Student: What chemical problem does this site on the KfrB domain-containing protein from Pseudomonadota pose?

Tutor: It mixes charged, polar and hydrophobic groups across loops, strands and a little helix. A binder has to cover greasy surface while compensating any polar groups it strips of water.

Student: Here is the target: MVTQKLRIVVMNGQKIIQALVNNEWETTGTIKKAEEGIKPGIYNIYLAKIPEDKKQYEGKILYVDKENEVFYQQTGKDFIVHRLNMVNGKPVAGNDVVVEYDGEKANIAQNDSLKKKRVLKI

And here is the starting nanobody: QVQLVETGGGLVQPGGSLRLSCTASGFISSSQDRTWYRQAPGKQRELVAVINGSGSYTNYTDSVRGRFTISRDNTKNMVYLQMNSLKPEDTAVYYCNVIANRSWGQGTQVTVSS

Structure prediction before any mutation:
């Protein structure tokens, strides 16, 4: 679970990161073009879980937070927050990936499905 | 792995004050959020306070709101927890960490007792 209450709002082709401030959601930065393949919706990434050792996580990268050196991945109905310095590749928002932990390191690989990559381009 | 070092704990009477400090071994950029947690004996570690990189956002668990103040000095890459009006239920080992870091420091013991 992340400590600042953050969410991602994807609407009208835009991706907005919001924080809860005084019981109101406020935009925390520059509005960006939403990556293809990230469906419209509200993603409550403040509910993200820390990954467990010897586990594998499959799903789309939603947001790379360079300031905190983490990225957020959607895995089914859950969210996982990963530290950048544990992962041996470059996470890119919009990509469908598999992250596999082995001790203090994790391997990141693109999902093998070409169908998922073609959907992301639409 | 990033390791955090917590200092400033001690024994105080109810109503007293303490100031905890959080420093990092290795590199932690001043842009990263810092969170204080605490763990009382036999209980799970719980969130106490959070501050973002710039210090523009802070938040607290309800039981400490108005009594504790989290702050940072980015020129020293330090994060502090000012604890006022301490109560016996604040007795715990206090830890600080960054988002999603799985390594914990030794913590600093705070004991509030008459």
């Amino acid at each position: 679970m992340v400590t600042q209450k953050l969410r991602i709002v994807v609407m009208n082709g835009q991706k907005i990161i919001q924080a809860l401030v005084n019981n109101e959601w406020e935009t925390t930065g520059t509005i960006k073009k939403a990556e293809e393949g990230i469906k419209p919706g509200i993603y409550n990434i403040y509910l993200a879980k820390i990954p467990e050792d010897k586990k594998q996580y499959e799903g789309k990268i939603l947001y790379v937070d360079k300031e905190n050196e983490v990225f957020y991945q959607q895995t089914g109905k859950d969210f996982i927050v990963h530290r950048l310095n544990m992962v041996n590749g470059k996470p890119v928002a919009g990509n469908d990936v598999v992250v596999e932990y082995d001790g203090e390191k994790a391997n990141i690989a693109q999902n093998d499905s070409l169908k998922k990559k073609r959907v992301l381009k639409i | 792995q990033v390791q955090l070092v917590e200092t400033g704990g001690g024994l105080v009477q109810p109503g007293g004050s303490l100031r905890l400090s959080c420093t990092a071994s290795g590199f932690i950029s001043s842009s990263q959020d810092r969170t204080w947690y605490r763990q009382a004996p036999g209980k799970q570690r719980e969130l106490v306070a959070v501050i973002n990189g710039s210090g523009s956002y802070t938040n607290y668990t309800d039981s400490v709101r108005g009594r504790f103040t989290i702050s940072r000095d980015n020129t020293k890459n330090m994060v502090y927890l000012q604890m006022n009006s301490l109560k016996p239920e604040d007795t715990a080992v206090y830890y600080c960490n960054v988002i999603a870091n799985r390594s914990w420091g030794q913590g600093t013991q705070v004991t509030v007792s008459s």

Tutor: Numbering runs sequentially along each chain, not by an antibody scheme. Every structure, gain and loss we discuss is computed rather than measured. Each design is made from the best one so far, the template, and compared with it.

Student: Is V50I an upgrade over the template?

Tutor: No, it's a large predicted downgrade. In CDR2, V50 only grazes target Q4, and with isoleucine no reliable binding pose emerges. So light a contact doesn't explain the loss.

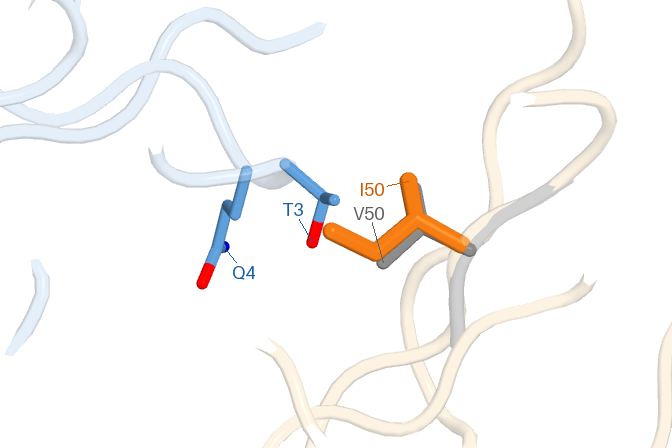
V50I is overlaid on the template pose near target T3 and Q4, with the old side chain gray, the new orange and target residues blue. Dashes in these pictures mark polar contacts in a single prediction; a bond that most other predictions lack is treated as absent in the text.

Student: Is V98Y+R102Y a stronger binder?

Tutor: No, it's predicted to be much weaker. In CDR3, V98 brushes target R83, while R102 rests against target I50 and hydrogen-bonds to the backbone of target G103. The variant has no dependable pose, and either tyrosine could be responsible.

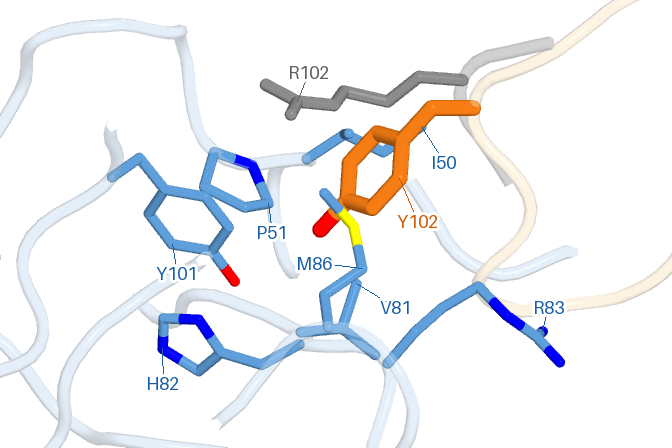
R102Y is overlaid on the template pose near target I50, P51 and R83.

Student: What is the expected outcome of F27Y?

Tutor: Binding is likely much impaired. F27 in CDR1 hardly reaches target E69, yet adding a hydroxyl leaves the docking uncertain. The contacts offer no clear reason.

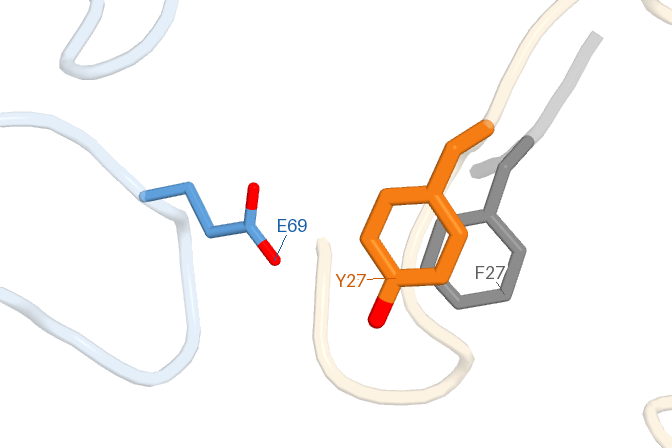
F27Y is shown beside target E69.

Student: Does Y57F upgrade the template?

Tutor: No, it's a steep computed downgrade. Y57 in CDR2 lies against target Q4 and V21, whereas phenylalanine yields no convincing complex. The hydroxyl seems to matter, although it shows no steady hydrogen bond to the target here.

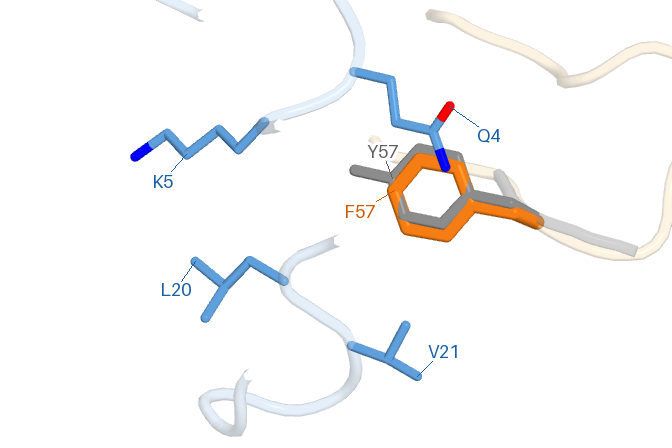
Y57F is overlaid on the template pose near target Q4 and V21.

Student: Does I99F bind more strongly?

Tutor: No, far more weakly, by prediction. I99 in CDR3 nestles against target N68 and V70, and its backbone hydrogen-bonds to target R83. Phenylalanine gives no trustworthy pose, perhaps because its ring is too bulky.

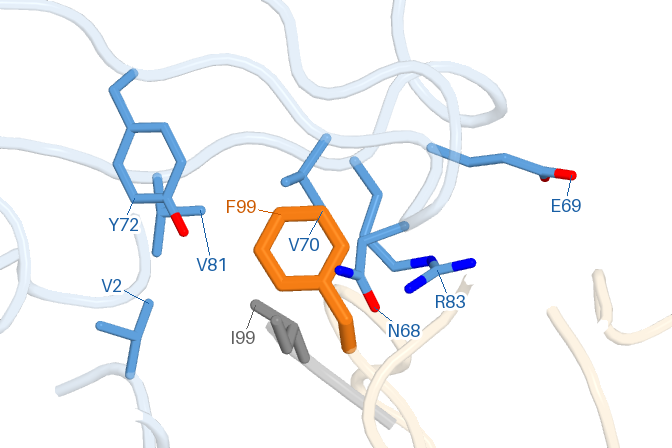
I99F is overlaid on the template pose near target N68, V70 and R83.

Student: What should I expect from T35I?

Tutor: Likely improved binding, so it becomes the template. Neither residue at this CDR1 position steadily touches the target, but binder N101 now leans on target R83. The benefit may be indirect.

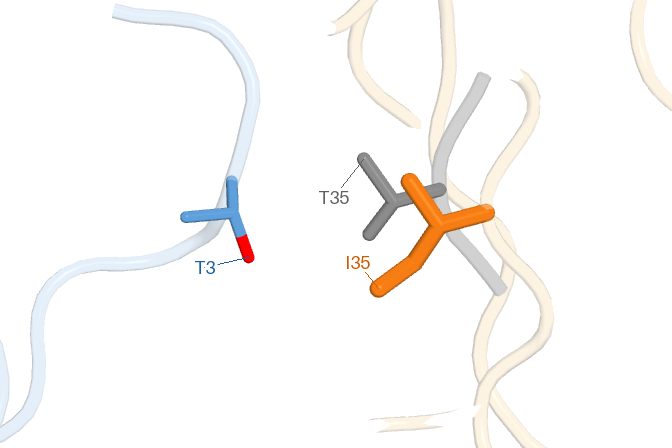
T35I is shown near target T3.

Student: Is I28T+S31L an upgrade?

Tutor: Yes, a predicted upgrade, and both CDR1 mutations carry forward. I28 has no steady partner, whereas T28 hydrogen-bonds to target E69 through backbone and side chain. L31 gives up serine's packing and hydrogen bond at target E67, only skimming the surface.

Nearby, binder F27 settles against target E69 and binder S29 bonds to the backbone of target E67, though binder N101 loses its contact. Hydroxyl and backbone donors plausibly suit this acidic stretch, but neither mutation can take the credit alone.

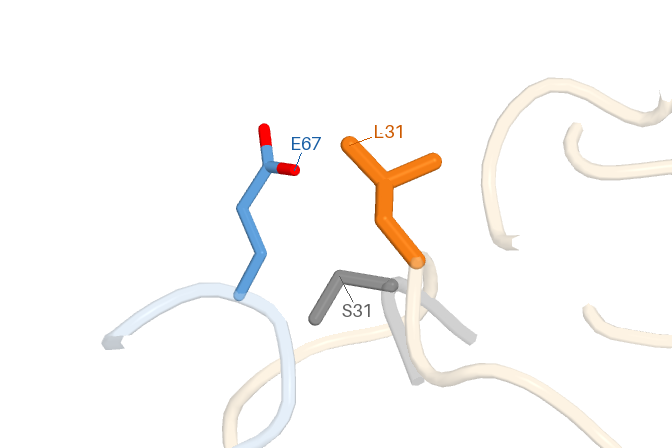
S31L is shown beside target E67.

Student: Is A100L+R102S stronger?

Tutor: No, it's modelled as much weaker, with no reliable pose. In the template's CDR3, A100 fits against target V81 and R83, while R102 contacts target I50 and bonds to the backbone of target P51. Leucine may crowd, serine may fall short, or both.

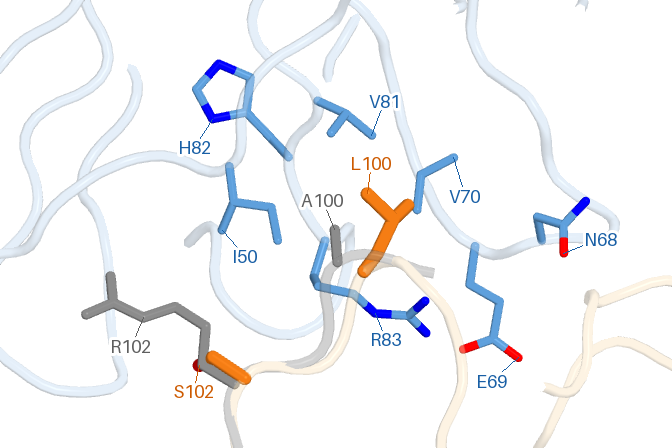
A100L+R102S is overlaid on the template pose near target I50, V81 and R83.

Student: How is L31S+I99V expected to fare?

Tutor: Binding is likely impaired. S31 hydrogen-bonds to target E67, but binder F27 loses its packing and S29 lets go of that glutamate. The shorter V99 keeps target V70 and R83 while losing target N68. Either mutation could account for the decline.

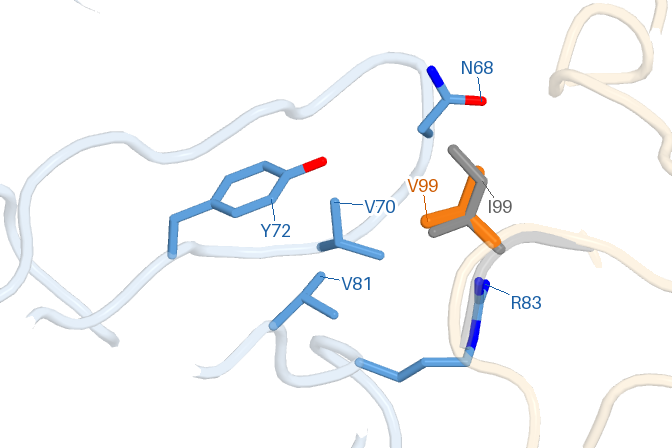
I99V is shown with target N68, V70 and R83.

Student: Would R102F be an upgrade?

Tutor: No, a major downgrade in the prediction. The pose shifts: F102 meets target M11, G41 and I42 instead of I50 and P51, and binder A100 loses its packing. A phenyl ring cannot donate arginine's hydrogen bond, which may help position CDR3.

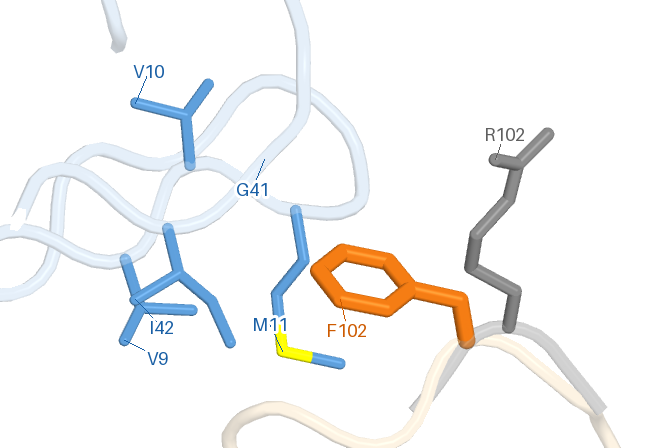
R102F is shown near target M11, G41 and I42, with the template overlaid on the variant's pose.

Student: Is S29A a stronger binder?

Tutor: No, it's computed to be far weaker. S29 packs and hydrogen-bonds with target E67 and E69. Alanine holds neither, and binder F27 and T28 also lose contacts with target E69. Despite new packing elsewhere, removing the hydroxyl appears to loosen CDR1.

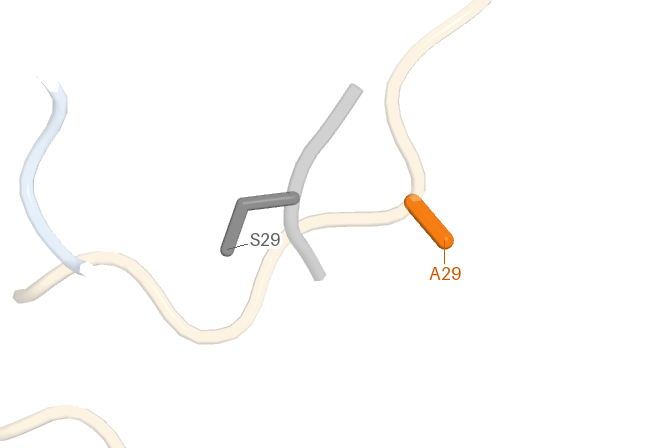
S29A is shown with the template overlaid on the variant's pose.

Student: What is the forecast for L31H+N59L?

Tutor: Likely impaired binding. H31 sits against target E67 more fully than leucine does. In CDR2, however, L59 forfeits asparagine's packing with target M1 and its hydrogen bond to the backbone of target V2. Packing around target E69 also thins. These losses may outweigh the gain, but the two effects aren't separable.

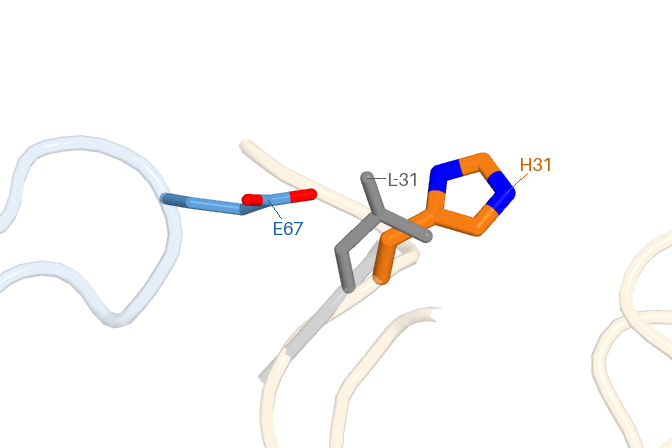
L31H is shown beside target E67.

Student: Is S29K an upgrade over the template?

Tutor: No, it's a severe predicted downgrade. Lysine might seem a natural partner for target E67 and E69, but it replaces serine's hydrogen bonds with no lasting contact, and the pose moves. Alongside alanine, this suggests a need for a small hydroxyl-bearing residue.

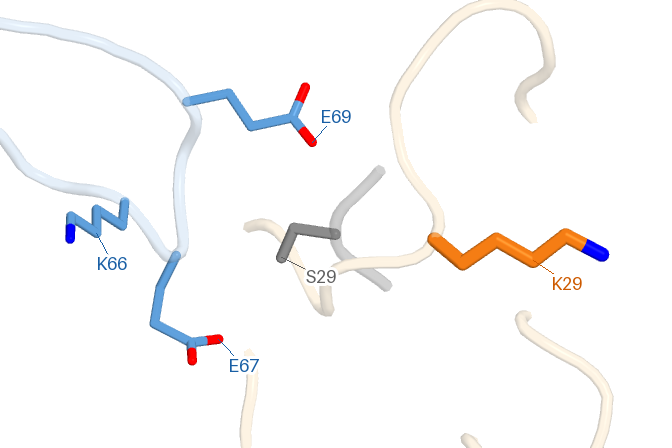
S29K is shown with target K66, E67 and E69.

Student: Does Q32W strengthen binding?

Tutor: No, expected binding is much weaker. Q32 in CDR1 lies against target N68 and E69 and hydrogen-bonds to target E69 and R83. Its amide both donates and accepts, which bulky tryptophan cannot match. That may be why no credible pose remains.

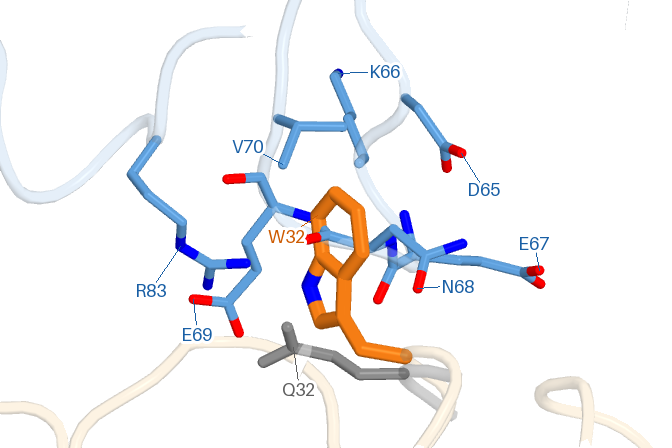
Q32W is overlaid on the template pose near target N68, E69 and R83.

Student: What outcome is expected for L31Y+V98Y?

Tutor: Likely greatly impaired binding. L31 skims target E67 and N68, and V98 skims target R83, but the variant cannot be placed confidently. Both designs containing V98Y fare badly, which casts suspicion on it without isolating it.

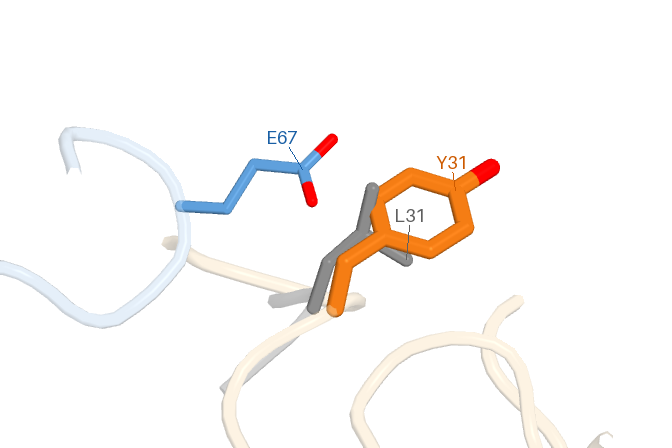
L31Y is overlaid on the template pose beside target E67.

Student: Does N52Y count as an upgrade?

Tutor: No, it's a large modelled downgrade. N52 in CDR2 lightly touches target Q4, while Y52 meets target I50 in a different pose. The ring may not fit the original arrangement.

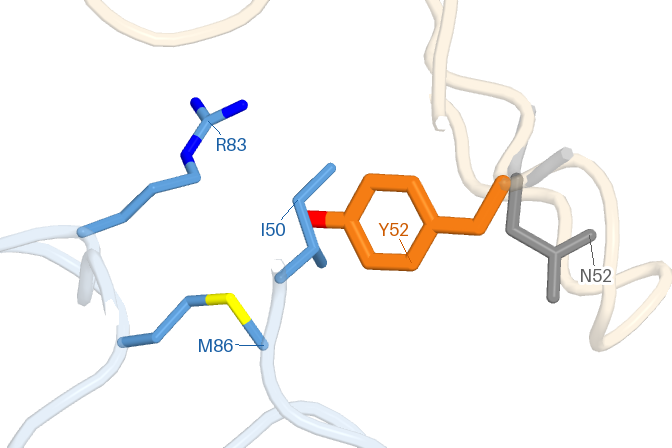
N52Y is shown near target I50, R83 and M86, with the template overlaid on the variant's pose.

Student: Is Q32K+Y57N a stronger binder?

Tutor: No, it's predicted to be far weaker, without a settled pose. Lysine replaces the amide bonded to target R83 with a potentially repelling positive charge. Asparagine removes the tyrosine that now covers target T3 and Q4 and bonds to the backbone of target V2. Either could be costly.

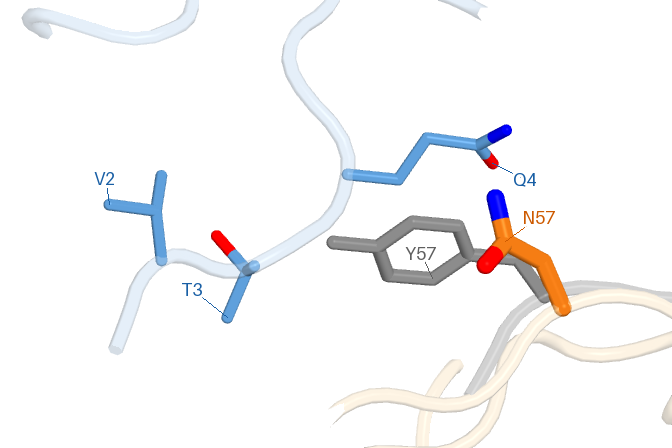
Y57N is overlaid on the template pose near target V2, T3 and Q4.

Student: How should T28V compare with the template?

Tutor: Its binding is likely much impaired. Valine has nearly threonine's shape, with a methyl replacing the hydroxyl. The hydrogen bonds to target E69 disappear, and binder F27 and S29 lose contacts too, suggesting that the hydroxyl helps seat the loop.

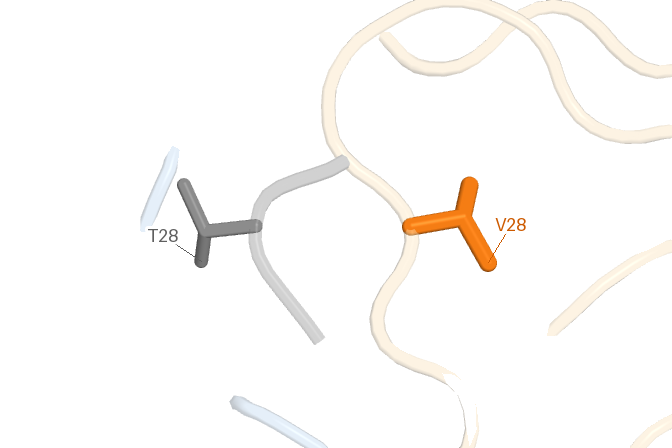
T28V is shown with the template overlaid on the variant's pose.

Student: Is S103K an upgrade?

Tutor: Yes, it's a predicted upgrade and becomes the template. S103 in CDR3 grazes target E104, while lysine has no steady contact. Longer-range charge attraction is possible, but the contacts don't establish a cause.

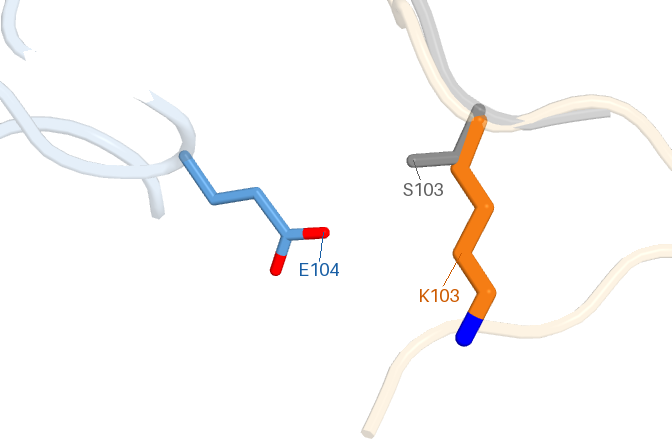
S103K is shown near target E104.

Student: Which design comes out best overall?

Tutor: The one carrying I28T+S31L+T35I+S103K, predicted to be far better than the start, with moderate confidence in its interface. Its sequence is: QVQLVETGGGLVQPGGSLRLSCTASGFTSSLQDRIWYRQAPGKQRELVAVINGSGSYTNYTDSVRGRFTISRDNTKNMVYLQMNSLKPEDTAVYYCNVIANRKWGQGTQVTVSS

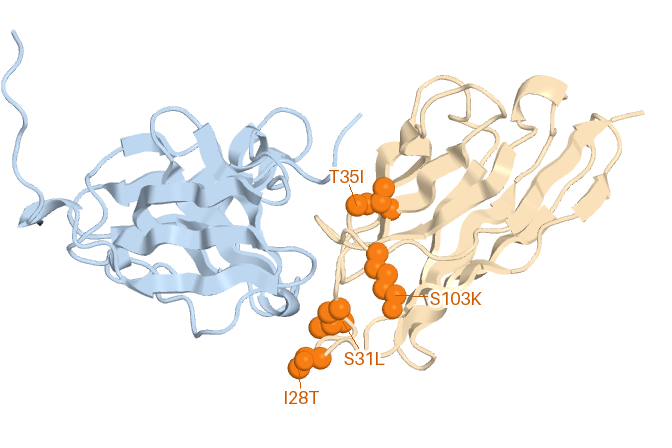
The whole final complex shows the target pale blue, the binder pale orange and the mutated side chains as orange spheres.

Student: So what does this target want from a binder?

Tutor: The predictions favor compact polar residues in CDR1 facing target E67, N68 and E69. That means hydroxyls at T28 and S29, although T28 bonds only through its backbone in the final model, and an amide at Q32 bridging target E69 and R83. Binder D33, never varied, bonds to target N68, and F27 adds aromatic packing.

In CDR3, they favor modest hydrophobic side chains, I99 and A100, against target V70 and V81. They also favor arginine at binder position 102, which ends up bonded to the backbone of target P51 and resting on target M86 and Y101. Binder I35, L47, V50, Y57 and T61 cover the target's N-terminus, with tyrosine preferred over phenylalanine at 57.

They argue against removing those hydroxyls, placing lysine at binder position 29 merely because acids are near, or introducing aromatic rings at binder positions 32, 52, 99 and 102. Even a lightly touching residue such as binder V50 may not tolerate enlargement.